Client: The target is the negative regulator GrlR from Pseudomonas, or perhaps one domain of it: MDNGIYEVNFRASTQDFGSGLIVIKDGSVNGGDAHFLYRGTLTGTDAGVTASISVEQWKAGNRSVVGITNYKVEFKGTIANGQLKLSGNVTDHPQLALTVTGRKVAEAA
The starting antibody Fv, heavy chain (HC) and light chain (LC), is: VH: EVQLQQSGPELVKPGASVKISCKASGYIITKYLMNWVKQSPEKSLEWIGEMFTEKDWETYNQNFKAKATLTVDQSSSTAYMQLKSLTSEDSAVYYCARNPSGSGKLGINALDVWGTGTTVTVSS VL: DIQMTQSPASLSASVGATVTITCRTSENIYNHLAWYQQRQGKSPQLLVYAASKLADGVPSRFSGSGSGTQYSLKINSLQSEDVARYYCQHLYDEPFTFGGGTQLEIK

Predicted structure:
Amino acid sequence: MDNGIYEVNFRASTQDFGSGLIVIKDGSVNGGDAHFLYRGTLTGTDAGVTASISVEQWKAGNRSVVGITNYKVEFKGTIANGQLKLSGNVTDHPQLALTVTGRKVAEAA
Amino acid sequence: EVQLQQSGPELVKPGASVKISCKASGYIITKYLMNWVKQSPEKSLEWIGEMFTEKDWETYNQNFKAKATLTVDQSSSTAYMQLKSLTSEDSAVYYCARNPSGSGKLGINALDVWGTGTTVTVSS
Amino acid sequence: DIQMTQSPASLSASVGATVTITCRTSENIYNHLAWYQQRQGKSPQLLVYAASKLADGVPSRFSGSGSGTQYSLKINSLQSEDVARYYCQHLYDEPFTFGGGTQLEIK
Repeated sequence: MDNGIYEVNFRASTQDFGSGLIVIKDGSVNGGDAHFLYRGTLTGTDAGVTASISVEQWKAGNRSVVGITNYKVEFKGTIANGQLKLSGNVTDHPQLALTVTGRKVAEAA
Repeated sequence: EVQLQQSGPELVKPGASVKISCKASGYIITKYLMNWVKQSPEKSLEWIGEMFTEKDWETYNQNFKAKATLTVDQSSSTAYMQLKSLTSEDSAVYYCARNPSGSGKLGINALDVWGTGTTVTVSS
Repeated sequence: DIQMTQSPASLSASVGATVTITCRTSENIYNHLAWYQQRQGKSPQLLVYAASKLADGVPSRFSGSGSGTQYSLKINSLQSEDVARYYCQHLYDEPFTFGGGTQLEIK
């Protein structure tokens, strides 16, 4: 698992795009943007990872890329060589698919 | 009227590279998703990747990640796809195509405008 | 990858007939499905998006339907200009794969 601070960009099947930062450290994910927190866990080895991420509004004034303020996503994908690509769908709203890409911009403390 | 005009046919040698252009008119190229699609001589279609410059978004079909590089030049309203290390399996017609996702047109997620197509022939 | 199985591979019908092309997916794509028409020597053109919504300028004799893993394109009152190759595509999750295509001819 490649620890670090990642810039992330994401696309929802509903046509919205978003961006933010995450810190990956020892199987934990913590991050956010100007209005939402991202928290959860990563598991996996070698060929791919799974991630269980909660998204929660901490500041009003923007809608999420999926149009709801609190949700969870179960992601699958790869995190290797400072690059990240994950995809999944929103728990309880499977019509809402998300793809996330990211690049490592710094080491985690 | 939205139009995507592609560069003309290419005849290239194995191992070479080619850069296909796709000039957009009637809209601002960086504000929409641009997709690229391969049509084989057997008429199968394969999605290559997509790019949305305004959102710093670029993704590829894994099968094309080592083959294709997508770029956009906003000043000329032109998208490009470079294909490298060409083999006979890369001989095909290549299309650029716009997806209006991200444009504020809710509910449209499809390739609504296609380019004119660029035939690439890799000599034996 | 989500597999797209399109049938039939080819189809021949008379002018005025009604034809149906089907697209089966290996998993639920939640109506994120498009249909395209490609006439001989031309670029593809969008017919249907979101499984059932007709694109601007497409004749009403075309319609899309379906949900889950099974989708259909229906052409009523078939016309000679409808001779083309038809493709489905899902746009749910990457990669955004296409069906194998259906060649429609007039007999």
Which part of the target is in play?

Consultant: A mostly stranded surface. The strands supply E7, N9, F10, R11, Q15, D16, F17, K85, S87, G88, N89, A97, L98, T99 and T101; loops add S13, T14, R63, P94 and Q95. So apolar and aromatic patches sit among charges of both signs. Residues are numbered sequentially along each chain. Every structure and every verdict here is a structure model's computed estimate, not a laboratory measurement. The starting Fv is the first baseline, and the model cannot place it reliably on the target.

Client: Round one pairs HC K55R with LC D93L. What happens?

Consultant: The pair is a far better predicted binder and becomes the baseline. The old contacts can't be read, but now HC R55 lies against target F17 and LC L93 against target A97. Leucine probably suits A97 better than a charged aspartate, though the two mutations aren't separated.

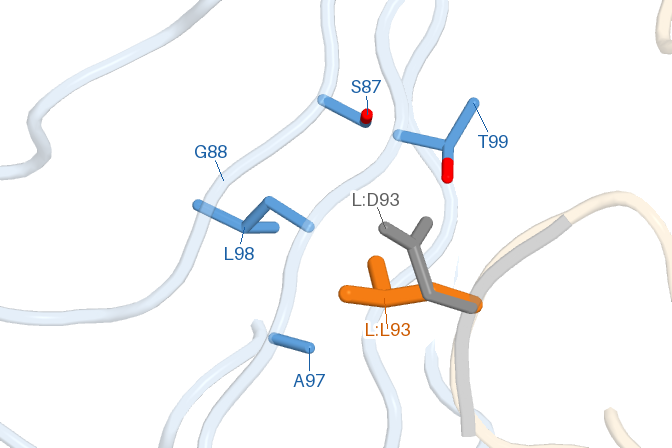
LC D93L, with the old side chain in gray, the new one in orange and target residues S87, G88, A97, L98 and T99 in blue. In every panel, a dashed line is a polar contact in that particular model; the text goes by what most predictions agree on, which may be fewer bonds.

Client: Next come HC G102E, LC Y92L and LC L93V.

Consultant: Together they are predicted to be strongly deleterious, so the baseline stays. In it, HC G102 pairs backbone to backbone with target Q15, LC Y92 hydrogen-bonds to the backbone of P94 and covers Q95 and A97, and LC L93 covers A97. The variant has no dependable placement. One likely factor is that leucine at LC 92 cannot replace tyrosine's side-chain hydrogen bond.

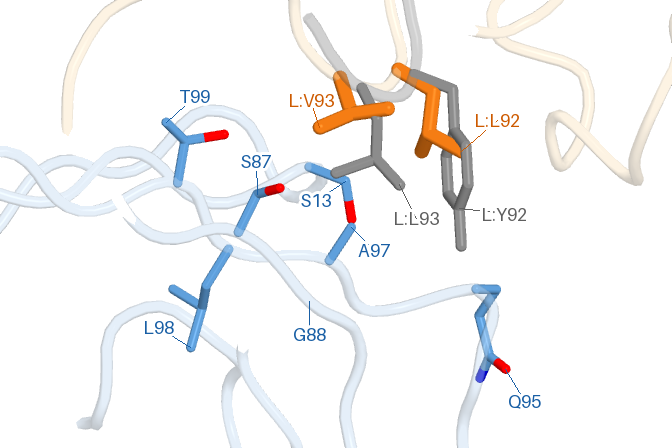
LC Y92L and L93V, laid onto the earlier design's pose, near target S13, S87, G88, Q95, A97, L98 and T99.

Client: And HC S101V with LC Y92H and LC L93A?

Consultant: This combination is computed to be highly unfavorable, and the baseline holds. HC S101 had rested on target Q15, while LC Y92 and L93 made the contacts just described. None can be traced in the variant. Alanine is smaller than leucine, which may leave target A97 less well covered, but the round can't assign blame.

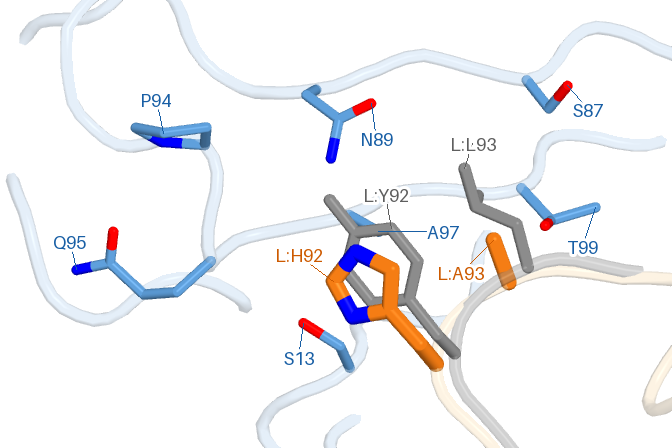
LC Y92H and L93A near target S13, S87, N89, P94, Q95, A97 and T99.

Client: Then HC R55S, D56Q and G107R.

Consultant: They are predicted to impair binding severely, and none is kept. HC R55 had covered target F17, G107 made only marginal contact with Q15, and D56 sat near E7, a like charge. Glutamine removes that clash of charges, yet the predicted pose is lost anyway. Serine's short side chain probably offers F17 much less surface than arginine's.

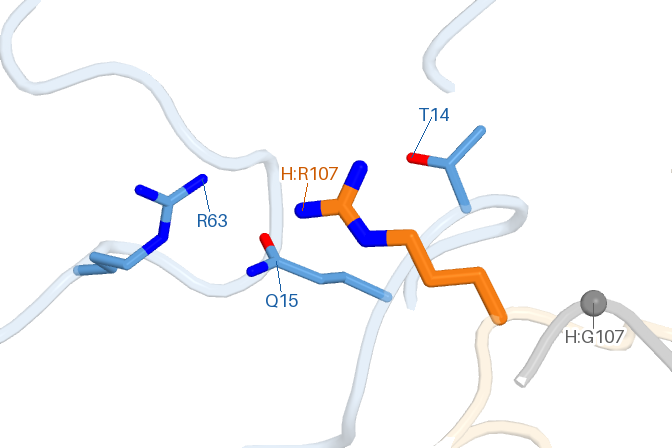
HC G107R near target T14, Q15 and R63.

Client: What about HC N99D, LC H32Y and LC L93D?

Consultant: A much poorer predicted binder, so the baseline is unchanged. Before, HC N99 only grazed target R11, LC H32 sat against S13 and LC L93 against A97; afterwards the model finds no trustworthy arrangement. L93D returns a charge to the apolar spot by A97, a plausible part of the loss.

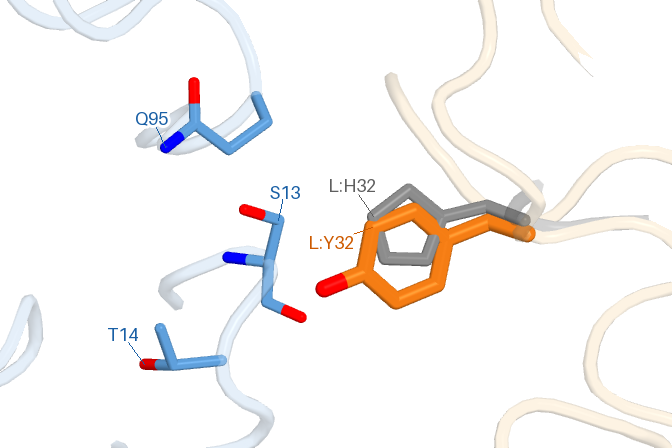
LC H32Y, laid onto the earlier design's pose, near target S13, T14 and Q95.

Client: HC G102D and G107S, plus LC Y30F?

Consultant: Strongly deleterious, by prediction, and dropped. HC G102 had its backbone pairing with target Q15, G107 a slight touch on the same residue, and LC Y30 covered P94 and Q95. The variant's interface is unresolved. Since G102 bonds through its backbone, which aspartate also has, the contacts alone don't explain the size of the drop.

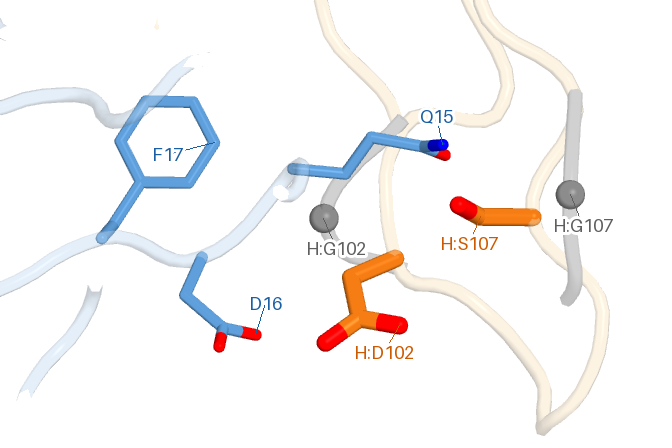
HC G102D and G107S, laid onto the earlier design's pose, near target Q15, D16 and F17.

Client: Now HC L33W and R55W, with LC E94Q.

Consultant: Binding is predicted to be greatly impaired, and the baseline stands. Both heavy-chain residues had lain against target F17, and LC E94 formed a salt bridge with K85. No reliable pose survives. Glutamine is uncharged and so cannot keep that salt bridge, which may contribute; the tryptophans' share is unknown.

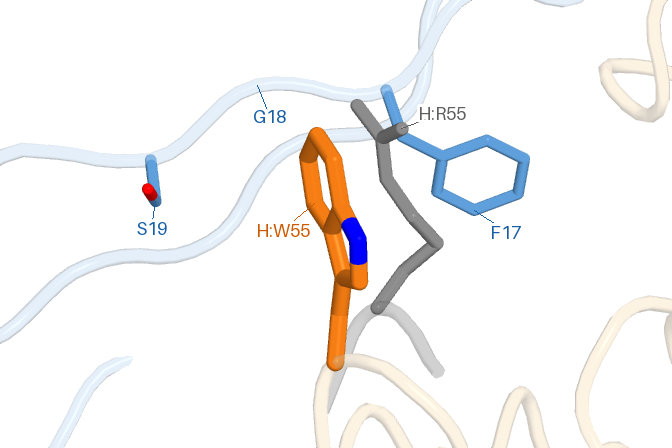
HC R55W, laid onto the earlier design's pose, near target F17, G18 and S19.

Client: HC D56R looks tempting near E7. It comes with HC N109L and LC E94P.

Consultant: Even so, the set is computed to be very unfavorable and isn't adopted. Arginine would put an opposite charge near target E7, but the model shows no settled contact there. HC N109 had hydrogen-bonded to R11 and rested on Q15, and LC E94 had bridged to K85. Proline, like glutamine before it, removes the charge K85 was paired with, a possible reason for the loss.

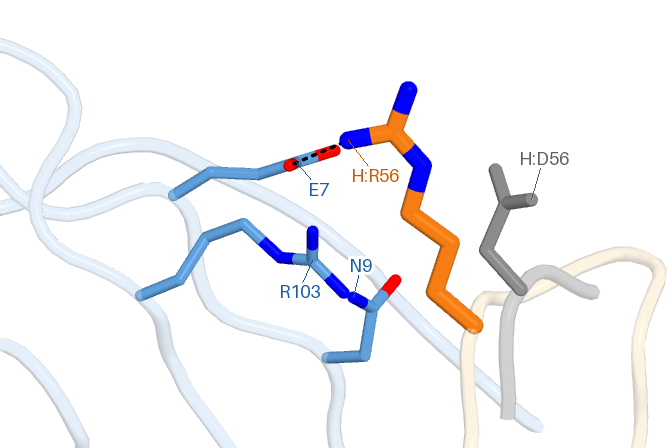
HC D56R near target E7, N9 and R103.

Client: HC W57F, S101K and G107N?

Consultant: A far poorer predicted binder; the baseline remains. HC W57 had spread across target N9, F10, R11, F17, T99 and T101, while S101 rested on Q15 and G107 just reached it. The variant can't be placed with confidence. Phenylalanine is still aromatic but smaller than tryptophan, so it probably covers less of that broad patch.

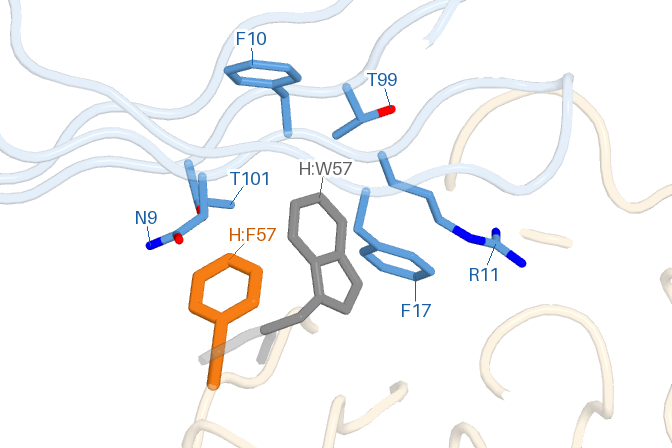
HC W57F, laid onto the earlier design's pose, near target N9, F10, R11, F17, T99 and T101.

Client: Next is a single mutation, HC N99L.

Consultant: It is predicted to improve binding and becomes the new baseline. Asparagine had only grazed target R11; leucine settles against Q15, and the backbone of HC P100 gains a hydrogen bond to Q15. In exchange, HC S101 leaves Q15 and N109 loses its bond to R11. Leucine's larger apolar side chain probably gives this loop more to pack with.

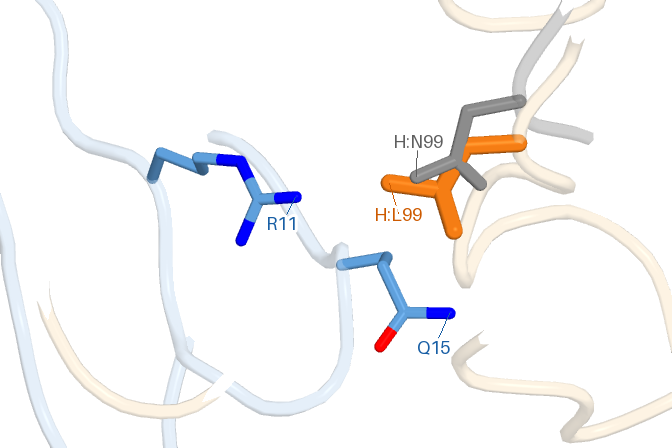
HC N99L near target R11 and Q15.

Client: On that baseline, HC L33I, R55K and S103K.

Consultant: A better predicted binder, and all three carry forward. I33 and K55 still cover target F17, as their predecessors did. The new contacts come from K103: serine had barely met Q15 and D16, whereas lysine lies along D16 and its side chain hydrogen-bonds to N62 and to the backbone of R63. HC L99 loses its packing on Q15. Lysine's positive charge likely suits acidic D16, though the three were not tested apart.

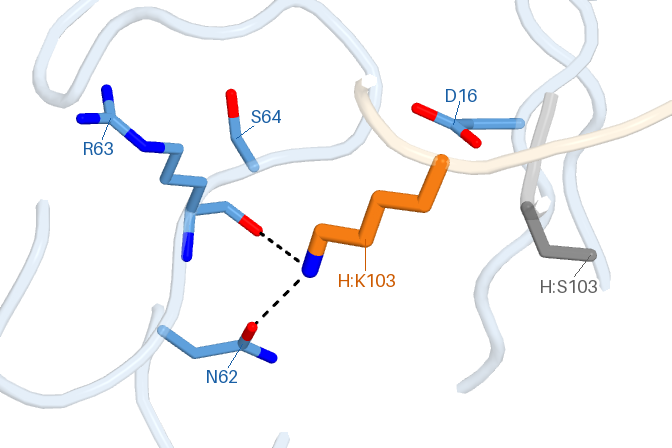
HC S103K near target D16, N62, R63 and S64.

Client: Then HC G104T, L106P and G107N.

Consultant: These are predicted to be beneficial together and become the baseline. N107 now hydrogen-bonds through its side chain to target Q15 and to the backbone of T14, where glycine had only brushed Q15. T104 gives up a faint contact with D16, and position 106 has no steady contact before or after. Elsewhere, LC Y92 gains packing on P94 while HC K103 loses its packing on D16. Asparagine's polar side chain, which glycine lacks, plausibly helps; G107N also appeared in the failed W57F round, so its company matters.

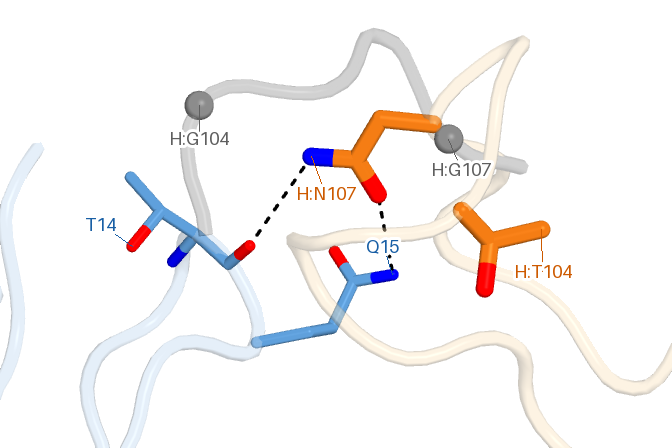
HC G107N and G104T near target T14 and Q15.

Client: HC S101I with LC Y92K?

Consultant: The pair is a poorer predicted binder, so the baseline stays. K92 keeps Y92's hydrogen bonds to target N89 and the P94 backbone, but it packs only on Q95, no longer on P94 and A97. I101 adds just a faint touch on F17 to the one on Q15. LC L93 shifts from A97 to S87, and HC N107 loses its bond to T14. Lysine's lack of an aromatic ring may explain the lost packing.

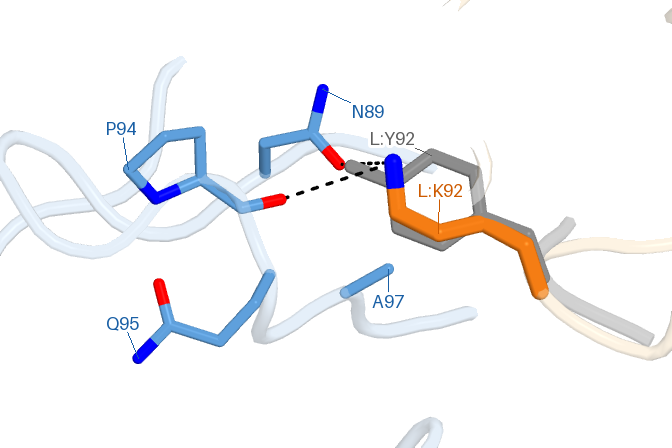
LC Y92K near target N89, P94, Q95 and A97.

Client: HC F52I and L99I, with LC Y30D?

Consultant: Computed to be highly unfavorable, and not kept. HC F52 had covered target F17, L99 lightly met R11 and Q15, and LC Y30 covered P94 and Q95. The model loses its grip on the whole arrangement. Aspartate swaps an aromatic ring for a small charged group, a likely handicap against P94, but F52I could matter as much.

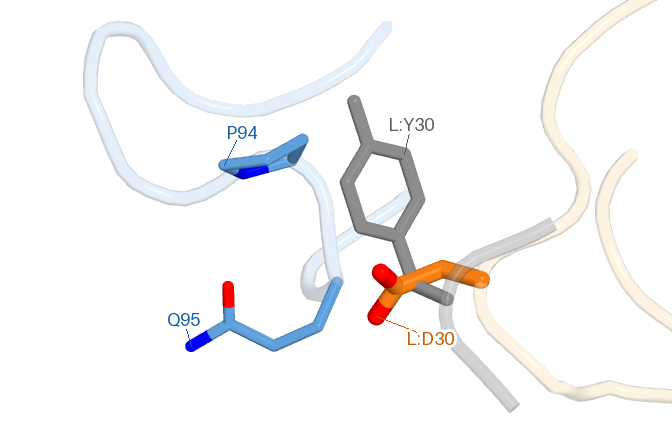
LC Y30D near target P94 and Q95.

Client: LC L93F alone?

Consultant: Predicted to be neutral, so the baseline is left as it was. Phenylalanine reaches target S87, G88 and N89 as well as A97, but LC Y92 gives up its packing on P94. The gain and the loss may offset each other.

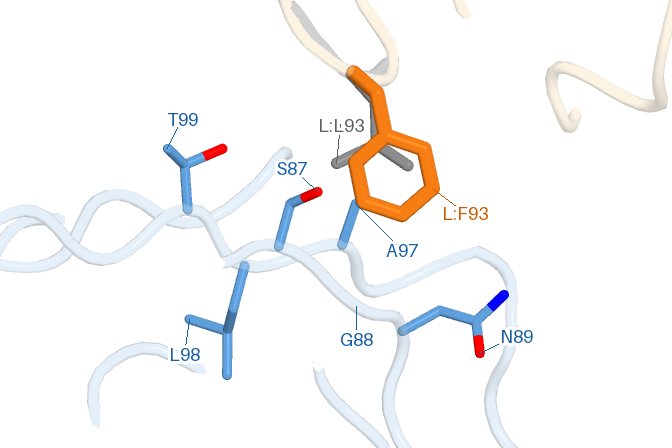
LC L93F near target S87, G88, N89, A97, L98 and T99.

Client: And HC P100S alone?

Consultant: It is predicted to impair binding, and proline stays. The backbone hydrogen bond from position 100 to target Q15 survives. Around it, HC G102 and N107 lose their bonds to Q15, and N107 its bond to T14, while N109 gains bonds to Q15 and the S13 backbone and I33 moves onto Q15. Those exchanges don't clearly explain the drop.

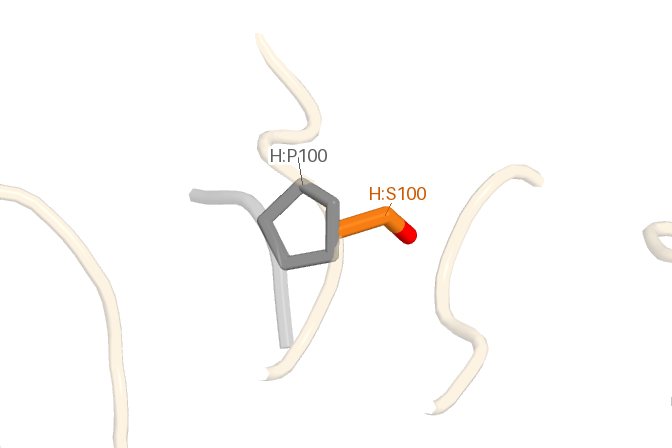
HC P100S, with the old binder laid onto the new pose and no target residue close enough to be drawn.

Client: Which design comes out best overall?

Consultant: The one from the G104T, L106P and G107N round, a far better predicted binder than the start, with a confident modelled interface. It combines HC L33I, N99L, S103K, G104T, L106P and G107N with LC D93L; HC 55 is lysine again. Its sequence is: VH: EVQLQQSGPELVKPGASVKISCKASGYIITKYIMNWVKQSPEKSLEWIGEMFTEKDWETYNQNFKAKATLTVDQSSSTAYMQLKSLTSEDSAVYYCARLPSGKTKPNINALDVWGTGTTVTVSS VL: DIQMTQSPASLSASVGATVTITCRTSENIYNHLAWYQQRQGKSPQLLVYAASKLADGVPSRFSGSGSGTQYSLKINSLQSEDVARYYCQHLYLEPFTFGGGTQLEIK

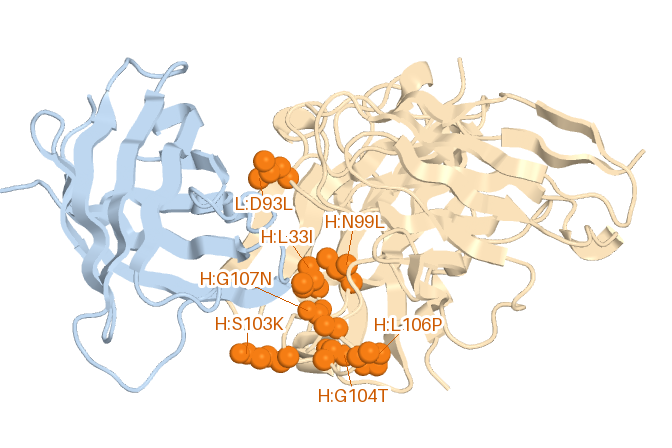
The whole final complex, with the target in pale blue, the binder in pale orange and the side chains that differ from the start as orange spheres.

Client: So what does this target want from a binder?

Consultant: The predictions favor a heavy chain that surrounds target F17: leucine or isoleucine at 33, phenylalanine at 52, lysine or arginine at 55, and a broad tryptophan at 57. HC E50 also forms a salt bridge with R11, though it was never varied. In the third heavy-chain loop, they favor leucine at 99 and proline at 100, both supported by single mutations. Lysine at 103 facing D16 and asparagine at 107 facing T14 and Q15 look useful, but each arrived in a group.

On the light chain, the predictions favor tyrosines at 30 and 92 along P94 and Q95, an apolar leucine or phenylalanine at 93 by A97, and glutamate at 94 to pair with K85.

They advise against a charge at LC 93, loss of the charge at LC 94, and shrinking HC W57. Acidic residues at HC 102 also look risky. Those warnings come from grouped mutations, so each is a lead to test singly. HC D56 stays unresolved: it sits near like-charged E7, yet both groups that replaced it fared far worse.